Side-chain chemistry of a minibinder against an OmpA-like domain

A site rich in arginine poses a double chemical problem. Each arginine ends in a positively charged group that is costly to remove from water without a polar partner, yet carries that group on a flexible hydrocarbon stem suited to nonpolar contact. The site examined here, on an OmpA-like domain-containing protein from a Deltaproteobacteria bacterium, mixed several arginines with alanine, leucine, tyrosine and aspartate across a helix and nearby loops.

Target sequence: MRATVSIVTVLASLSMSACSMTTAILHEDSPVQVAAARPAGPEPEPPSRVTMEAERIRVDEKIHFETASADISSDSDSLLREIAQVMNDNAHVRKVRIEGHTDNQGAARYNLDLSRRRARAVVARLVENGVAAERLEAAGYGLRRPVETNDTDAGRAANRRVEFNITEQDEAAADEQTSGGAQ

Starting sequence of the 66-residue, three-helix minibinder: QTELEKLKQALNGAVDYFIFEFDKKGDEEAIDRLMDDYKALVDKGDKFTEKDYNKLVDKYEKRLQQ

Predicted starting complex, target first:
């Protein structure tokens, strides 16, 4: 259903679940199924490195570039495929701005150019991985938007980053109050 | 150091100056246009002239006054 949703502001009602006191409930029986050729059970899912959040895509690993370059290191190929998959699994996200950022080392014009080129390279790779080009835009901010101090190696490393900020998405009916449980 | 090299150094200084001034004003469109103009002049290489430099400086000084 691709229905347009409107923003409806609804005050959340307080609802307490019935699980207010903890008592361990042991599941006494697990039926043994005789299943020829049934696999031993699902493998554990690896921890997710990429999470869709309300206003951004959180990426728990850095995208790596070749030194002083916009060429994306092959070490980041799997991460970029995962980002593309998360975007394609979340079609309500209409536009994501890929933002390049640097630390404060070097000239402002150099860092601005590098960050713009890196953002464009990431956009190009996401398009190659199946994200529609109209869902992406690239921006570079150079050294202008630090998130940590540039006075330490750790702070500079934190500032050398790519951000994935949601700039347009479909409105959900999530603001409407709904019952917490099925009736 | 040639006159062309001095002119390229002046361009680099002017562009860095305008980046900071437009950042203070929050004028992101100006910064984007400035970088496009800068790269076009860098791409001229040895064809980059003082007239090109003056045109860029005049354009962005005028925009700062808006």
């Amino acid at each position: 259903m691709r229905a347009t949703v409107s923003i409806v502001t609804v005050l959340a009602s307080l609802s307490m679940s019935a699980c207010s006191m903890t008592t361990a409930i042991l599941h006494e029986d697990s039926p043994v199924q005789v299943a020829a050729a049934r696999p031993a059970g699902p493998e554990p899912e690896p921890p997710s490195r990429v999470t869709m959040e309300a206003e951004r895509i959180r990426v728990d690993e850095k995208i790596h570039f070749e030194t002083a370059s916009a060429d994306i290191s092959s070490d980041s190929d799997s991460l970029l495929r995962e980002i593309a998959q998360v975007m394609n699994d979340n079609a309500h996200v209409r536009k994501v701005r890929i933002e390049g950022h640097t630390d404060n080392q070097g000239a402002a014009r150099y860092n601005l150019d590098l960050s713009r080129r890196r953002a464009r390279a990431v956009v190009a790779r996401l398009v190659e991985n199946g994200v529609a080009a109209e869902r992406l835009e690239a921006a570079g901010y150079g050294l202008r938007r630090p998130v940590e101090t540039n006075d330490t190696d750790a702070g500079r490393a934190a500032n050398r980053r790519v951000e994935f900020n949601i700039t347009e998405q479909d409105e959900a009916a999530a603001d409407e109050q709904t019952s917490g449980g099925a009736q | 150091q040639t006159e062309l090299e001095k002119l390229k150094q002046a361009l680099n200084g002017a562009v860095d100056y305008f980046i900071f001034e437009f950042d203070k004003k929050g004028d992101e469109e100006a910064i984007d246009r400035l970088m496009d103009d800068y790269k076009a002049l860098v791409d001229k290489g040895d064809k980059f002239t003082e007239k090109d430099y003056n045109k860029l400086v005049d354009k962005y000084e005028k925009r700062l006054q808006q």

All structures were computed models, and the binding outcomes were predicted from them rather than measured. Each variant was made from, and compared with, the best design up to that point, termed the baseline. Edited positions always belong to the binder.

1. The first variant combined N to D at position 12 with D to N at position 32. N12 had lain against target R109 and hydrogen bonded to it, while D32 had formed a salt bridge with target R116. In this binder, the pair was predicted to reduce binding, and it was not kept. The model gave no reliable placement on the target. Neutralizing D32 may have cost more than a new charge near R109 returned, although the edits were not separated.

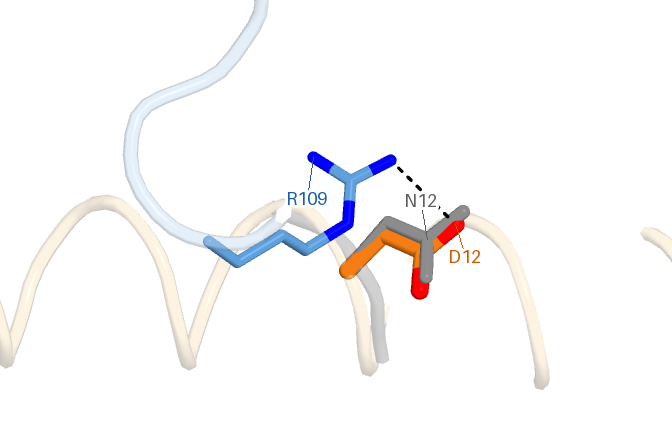
N to D at position 12 beside target R109, with the old side chain in gray, the new one in orange and the target in blue. Dashes in these pictures mark polar contacts in a single prediction; only those that persist from model to model count as bonds in the text.

2. The edit E to F at position 28 replaced a glutamate that formed salt bridges with target R144 and R145. Carrying it, the modelled complex appeared far less stable than the baseline, which was retained. No bound arrangement could be assigned with confidence. Phenylalanine can stack against arginine, but it probably could not substitute for a negative charge at this loop.

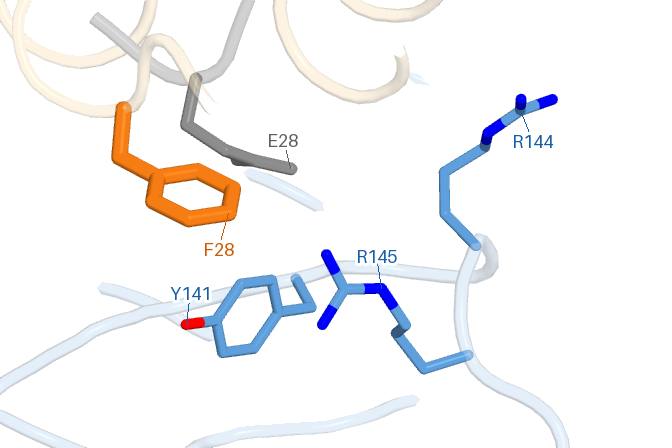
E to F at position 28, with target Y141, R144 and R145.

3. This variant joined D to K at position 16 with F to H at position 20. D16 had paired with the charge of target R109 and hydrogen bonded to its backbone, and F20 had rested on target A108. Against the baseline, the variant ranked far lower for predicted binding and was set aside. Its position on the target was uncertain. Repulsion between lysine and R109 was a plausible cause, though the histidine may also have contributed.

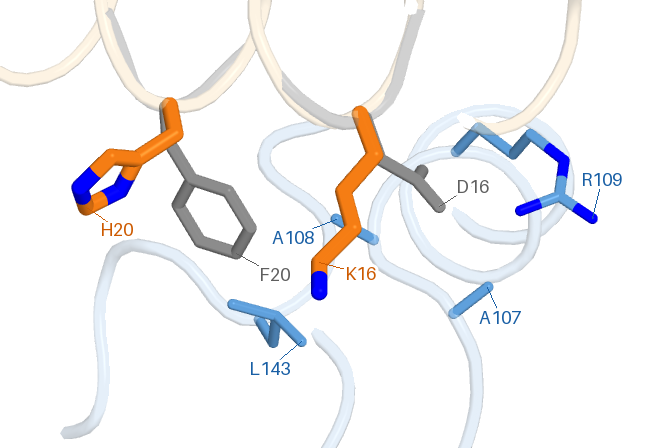
D to K at position 16 and F to H at position 20, overlaid on the earlier design's pose near target A108, R109 and L143.

4. The edit D to E at position 32 lengthened an acidic side chain that paired with target R116. In the model, it appeared to leave the binder far worse at binding, so the aspartate stayed. No dependable contacts emerged. Because the charge was unchanged, the result suggested that reach and geometry mattered here, with little room for an extra methylene group.

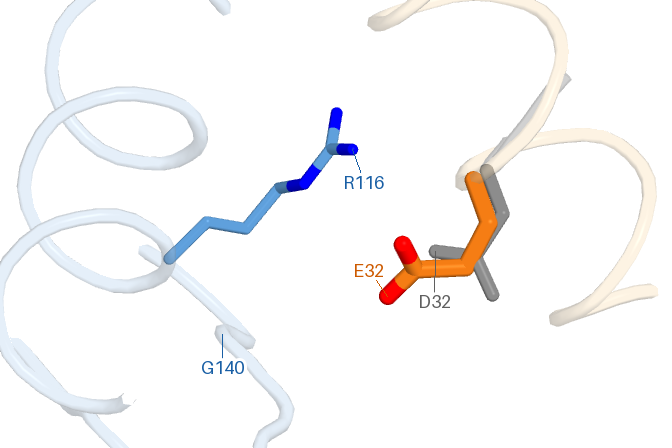
D to E at position 32, with target R116 and G140.

5. Next came F to L at position 20 together with L to F at position 56. F20 had contacted target A108, whereas L56, in the third helix, had no persistent target contact. The prediction flagged a possible large gain in affinity, and both edits entered the baseline. L20 only grazed target L143, and F56 still made no lasting contact, so the contacts did not explain the gain. Relief of crowding at the interface edge or better packing within the binder was conceivable, but neither edit could be credited alone.

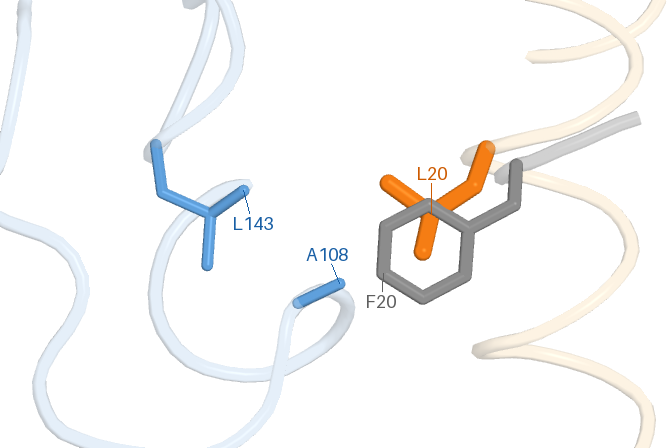
F to L at position 20, with target A108 and L143.

6. The edit K to L at position 39 removed a lysine that formed a salt bridge with target D113. In this binder, it was predicted to boost binding greatly, and it was carried forward. The leucine lay against D113, and binder D36 regained a salt bridge with target R116 seen in the starting design. An exposed ion pair often contributes little net energy, so exchanging it for nonpolar contact, while removing a positive charge from beside an arginine-rich surface, may have been a favorable trade.

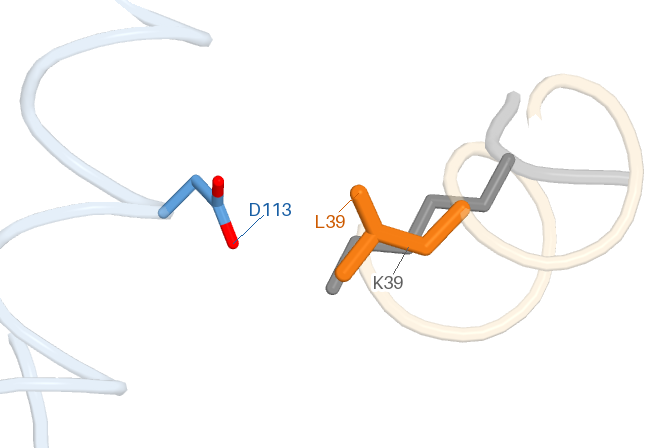
K to L at position 39, with target D113.

7. The edit D to E at position 36 extended the aspartate now paired with target R116. With glutamate, the computed complex appeared less stable than the baseline, and the edit was dropped. E36 made only marginal contact with R116, and binder M35 lost its contact with target R109. The longer, more flexible acid probably fitted this part of the interface less well.

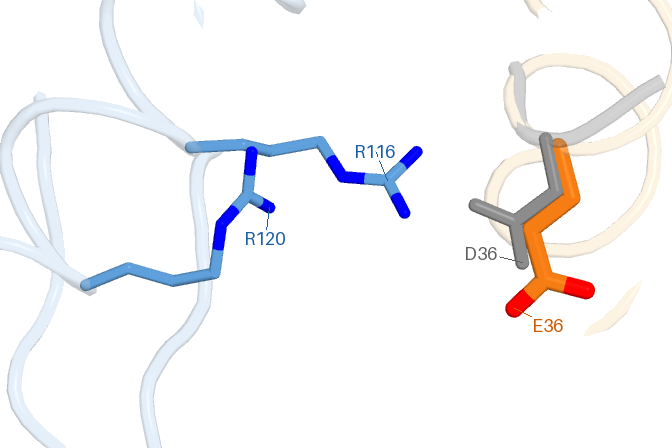
D to E at position 36, with target R116 and R120.

8. This variant paired I to L at position 31 with Y to L at position 38. I31 had leaned on target R144, and Y38 had both packed against and hydrogen bonded to target R109. Compared with the baseline, it ranked far lower for predicted binding and was discarded. The model could not settle on a bound geometry. Leucine lacks the ring and hydroxyl of tyrosine, which may have left R109 poorly supported, but altered branching at position 31 could also have mattered.

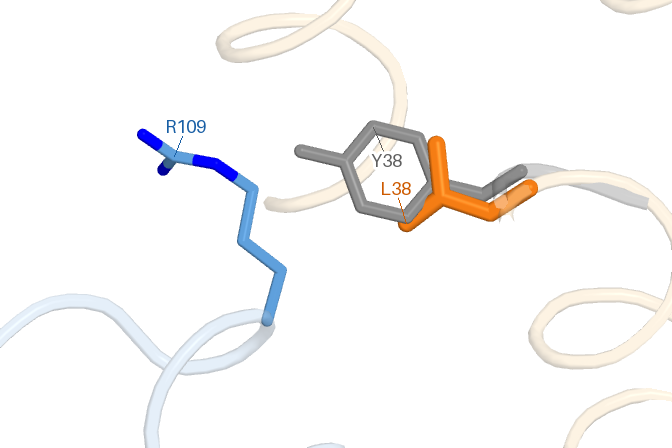
Y to L at position 38, overlaid on the earlier design's pose beside target R109.

9. The edit E to F at position 28 recurred on the updated baseline, where E28 touched target Y141 as well as bridging to target R144 and R145. In this model, it appeared to leave the binder much poorer at binding, and the glutamate was kept. The placement was again unreliable. The gains made elsewhere had apparently not lessened the need for an acid at this loop.

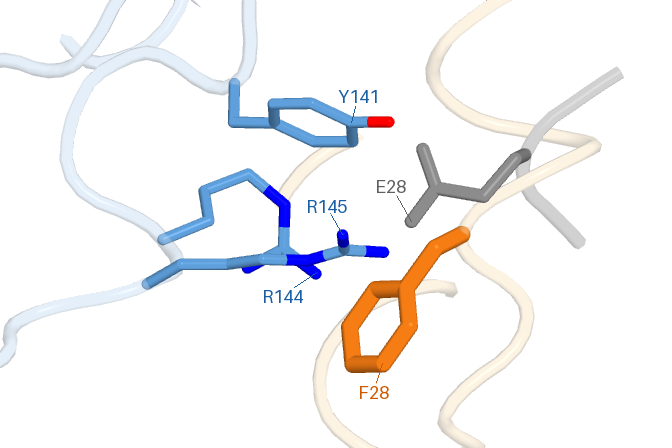
E to F at position 28, shown among target Y141, R144 and R145.

10. The edit M to L at position 35 changed a residue that nestled against target R109, L112 and R116. The computation pointed to a possible affinity gain, and the variant became the baseline. L35 kept the contacts with L112 and R116 and touched target D113 in place of R109. Leucine is similarly hydrophobic but has fewer rotatable bonds, so it may have covered this patch of the target helix at a smaller cost in conformational freedom.

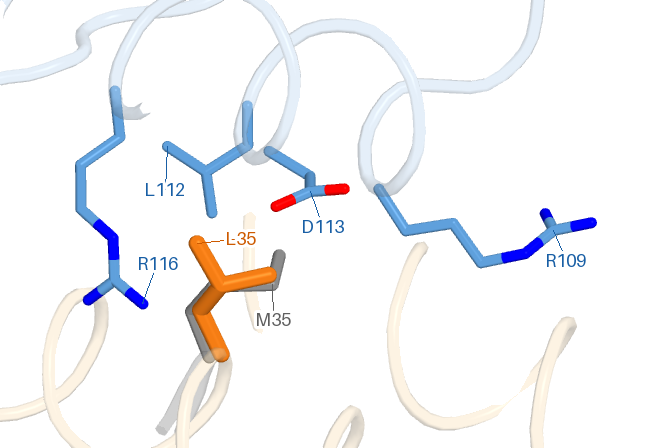
M to L at position 35, with target R109, L112, D113 and R116.

11. Here I to F at position 19 accompanied L to K at position 39. I19 had sat against target A108, R109 and L112, and L39 against target D113. In this binder, the combination was expected to reduce binding sharply, and neither edit was adopted. No trustworthy complex was obtained. A bulky ring on a closely packed surface and a restored positive charge were both possible causes, which this variant could not distinguish.

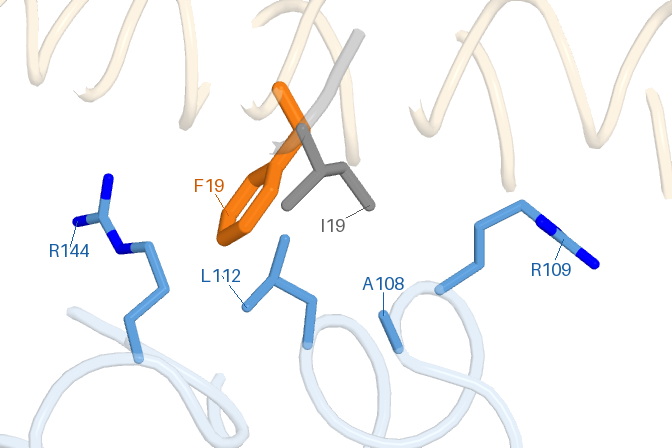
I to F at position 19, with target A108, R109, L112 and R144.

12. The edit D to E at position 36 was repeated with L35 in place, again replacing a salt-bridge partner of target R116. Carrying it, the predicted complex appeared less stable than the baseline, so D36 remained. This time E36 preserved the salt bridge, and the contacts alone did not account for the loss. Taken with variant 7, the result suggested that the longer side chain carried a cost, perhaps in strain or flexibility, whether or not the ion pair formed.

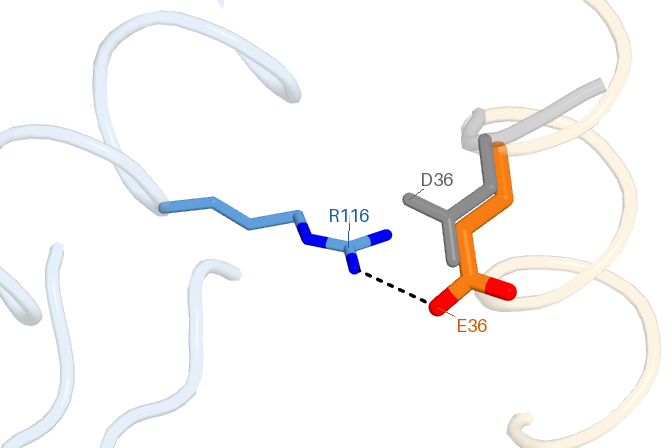
D to E at position 36, beside target R116.

13. The edit E to A at position 28 truncated the side chain that met target Y141, R144 and R145. Set against the baseline, this variant ranked far lower for computed binding and was not retained. Its binding mode was unresolved. Since a small neutral residue and a large one both fared badly, loss of the carboxylate was a likelier common cause than crowding.

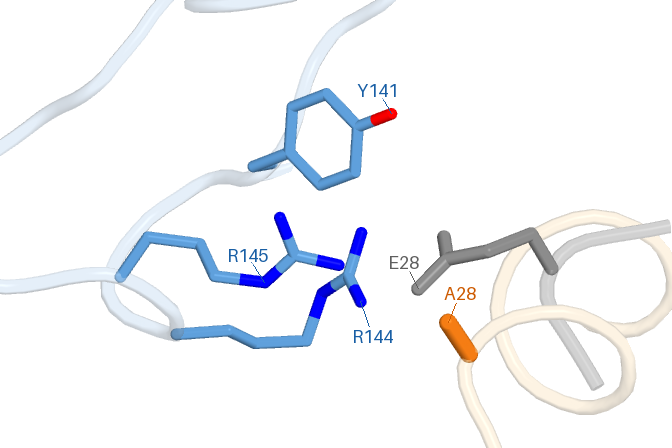
E to A at position 28, with target Y141, R144 and R145.

14. This variant combined D to A at position 32 with L to K at position 35. D32 had held target R116 through a salt bridge and a backbone hydrogen bond, and L35 had contacted target L112, D113 and R116. As modelled, the edits left the binder far worse at binding, and the baseline stood. The new contacts could not be established. Either removing a partner of R116 or placing a positive charge on the nonpolar patch beside it could have been responsible.

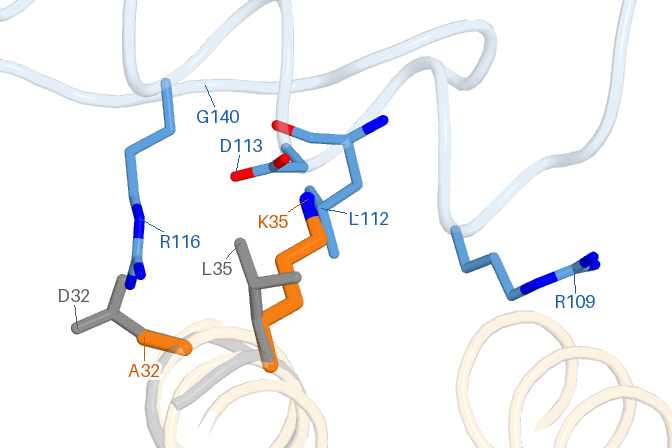
D to A at position 32 and L to K at position 35, overlaid on the earlier design's pose near target L112, D113 and R116.

15. The edit I to F at position 19 was made alone, replacing the isoleucine seated on target A108, R109 and L112. The prediction flagged a possible large loss of affinity, and the isoleucine was kept. The model found no convincing way to seat the variant. This edit was thus sufficient for a large predicted loss, probably because the rigid ring did not fit the space against the target helix.

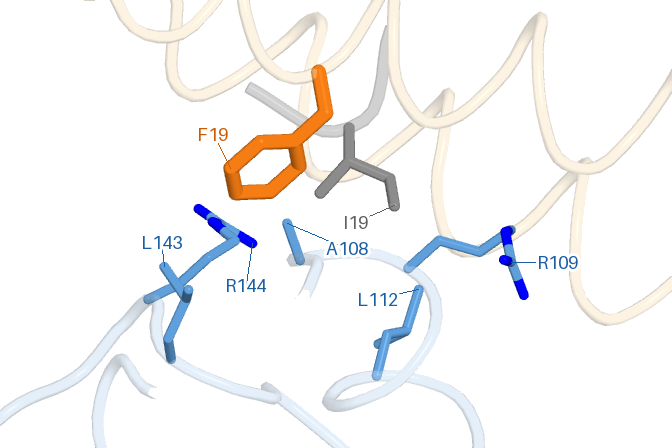
I to F at position 19, with target A108, R109, L112, L143 and R144.

16. The edit L to K at position 39 was also made alone, replacing the leucine that lay against target D113. In this binder, it was predicted to reduce binding greatly, and it was not adopted. The lysine touched D113 and formed a salt bridge with it, but also came close to the like charge of target R117. In agreement with variant 6, repulsion and the cost of dehydrating the lysine probably outweighed the ion pair.

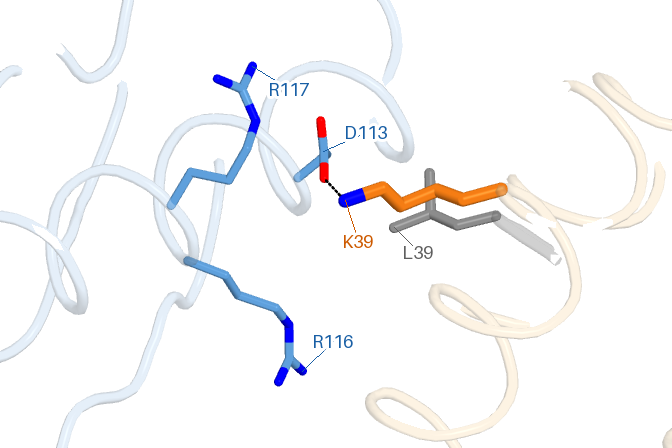
L to K at position 39, with target D113, R116 and R117.

The best design overall was variant 10, which carried F to L at position 20, M to L at position 35, K to L at position 39 and L to F at position 56. It ranked far above the starting design for predicted binding, and its interface was modelled with confidence.

Final sequence: QTELEKLKQALNGAVDYFILEFDKKGDEEAIDRLLDDYLALVDKGDKFTEKDYNKFVDKYEKRLQQ

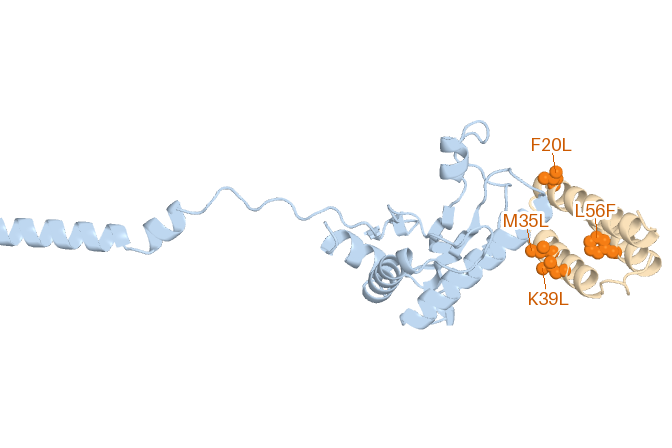
The whole final complex, with the target in pale blue, the binder in pale orange and the side chains that differ from the start as orange spheres.

Taken together, the predictions favored a binder whose first two helices presented acidic side chains around a compact aliphatic center. Glutamate at position 28 suited target R144 and R145, while aspartate was preferred to glutamate at positions 32 and 36, facing target R116. Binder D23 also paired with R144 and R145, and binder N12, V15, D16 and Y38 surrounded target R109. These last positions were either unedited or edited only in combination, so the case for keeping them rested largely on their modelled contacts.

Around target L112 and D113, the predictions favored isoleucine at position 19 and leucine at positions 35 and 39, with binder I31 packed alongside. Binder L20 and F56 were favored as a pair, for reasons that remained unclear. The models argued against removing the acid at position 28, lengthening those at 32 and 36, placing phenylalanine at 19, or putting lysine near the target's arginines, even at position 39, where it could form a salt bridge of its own.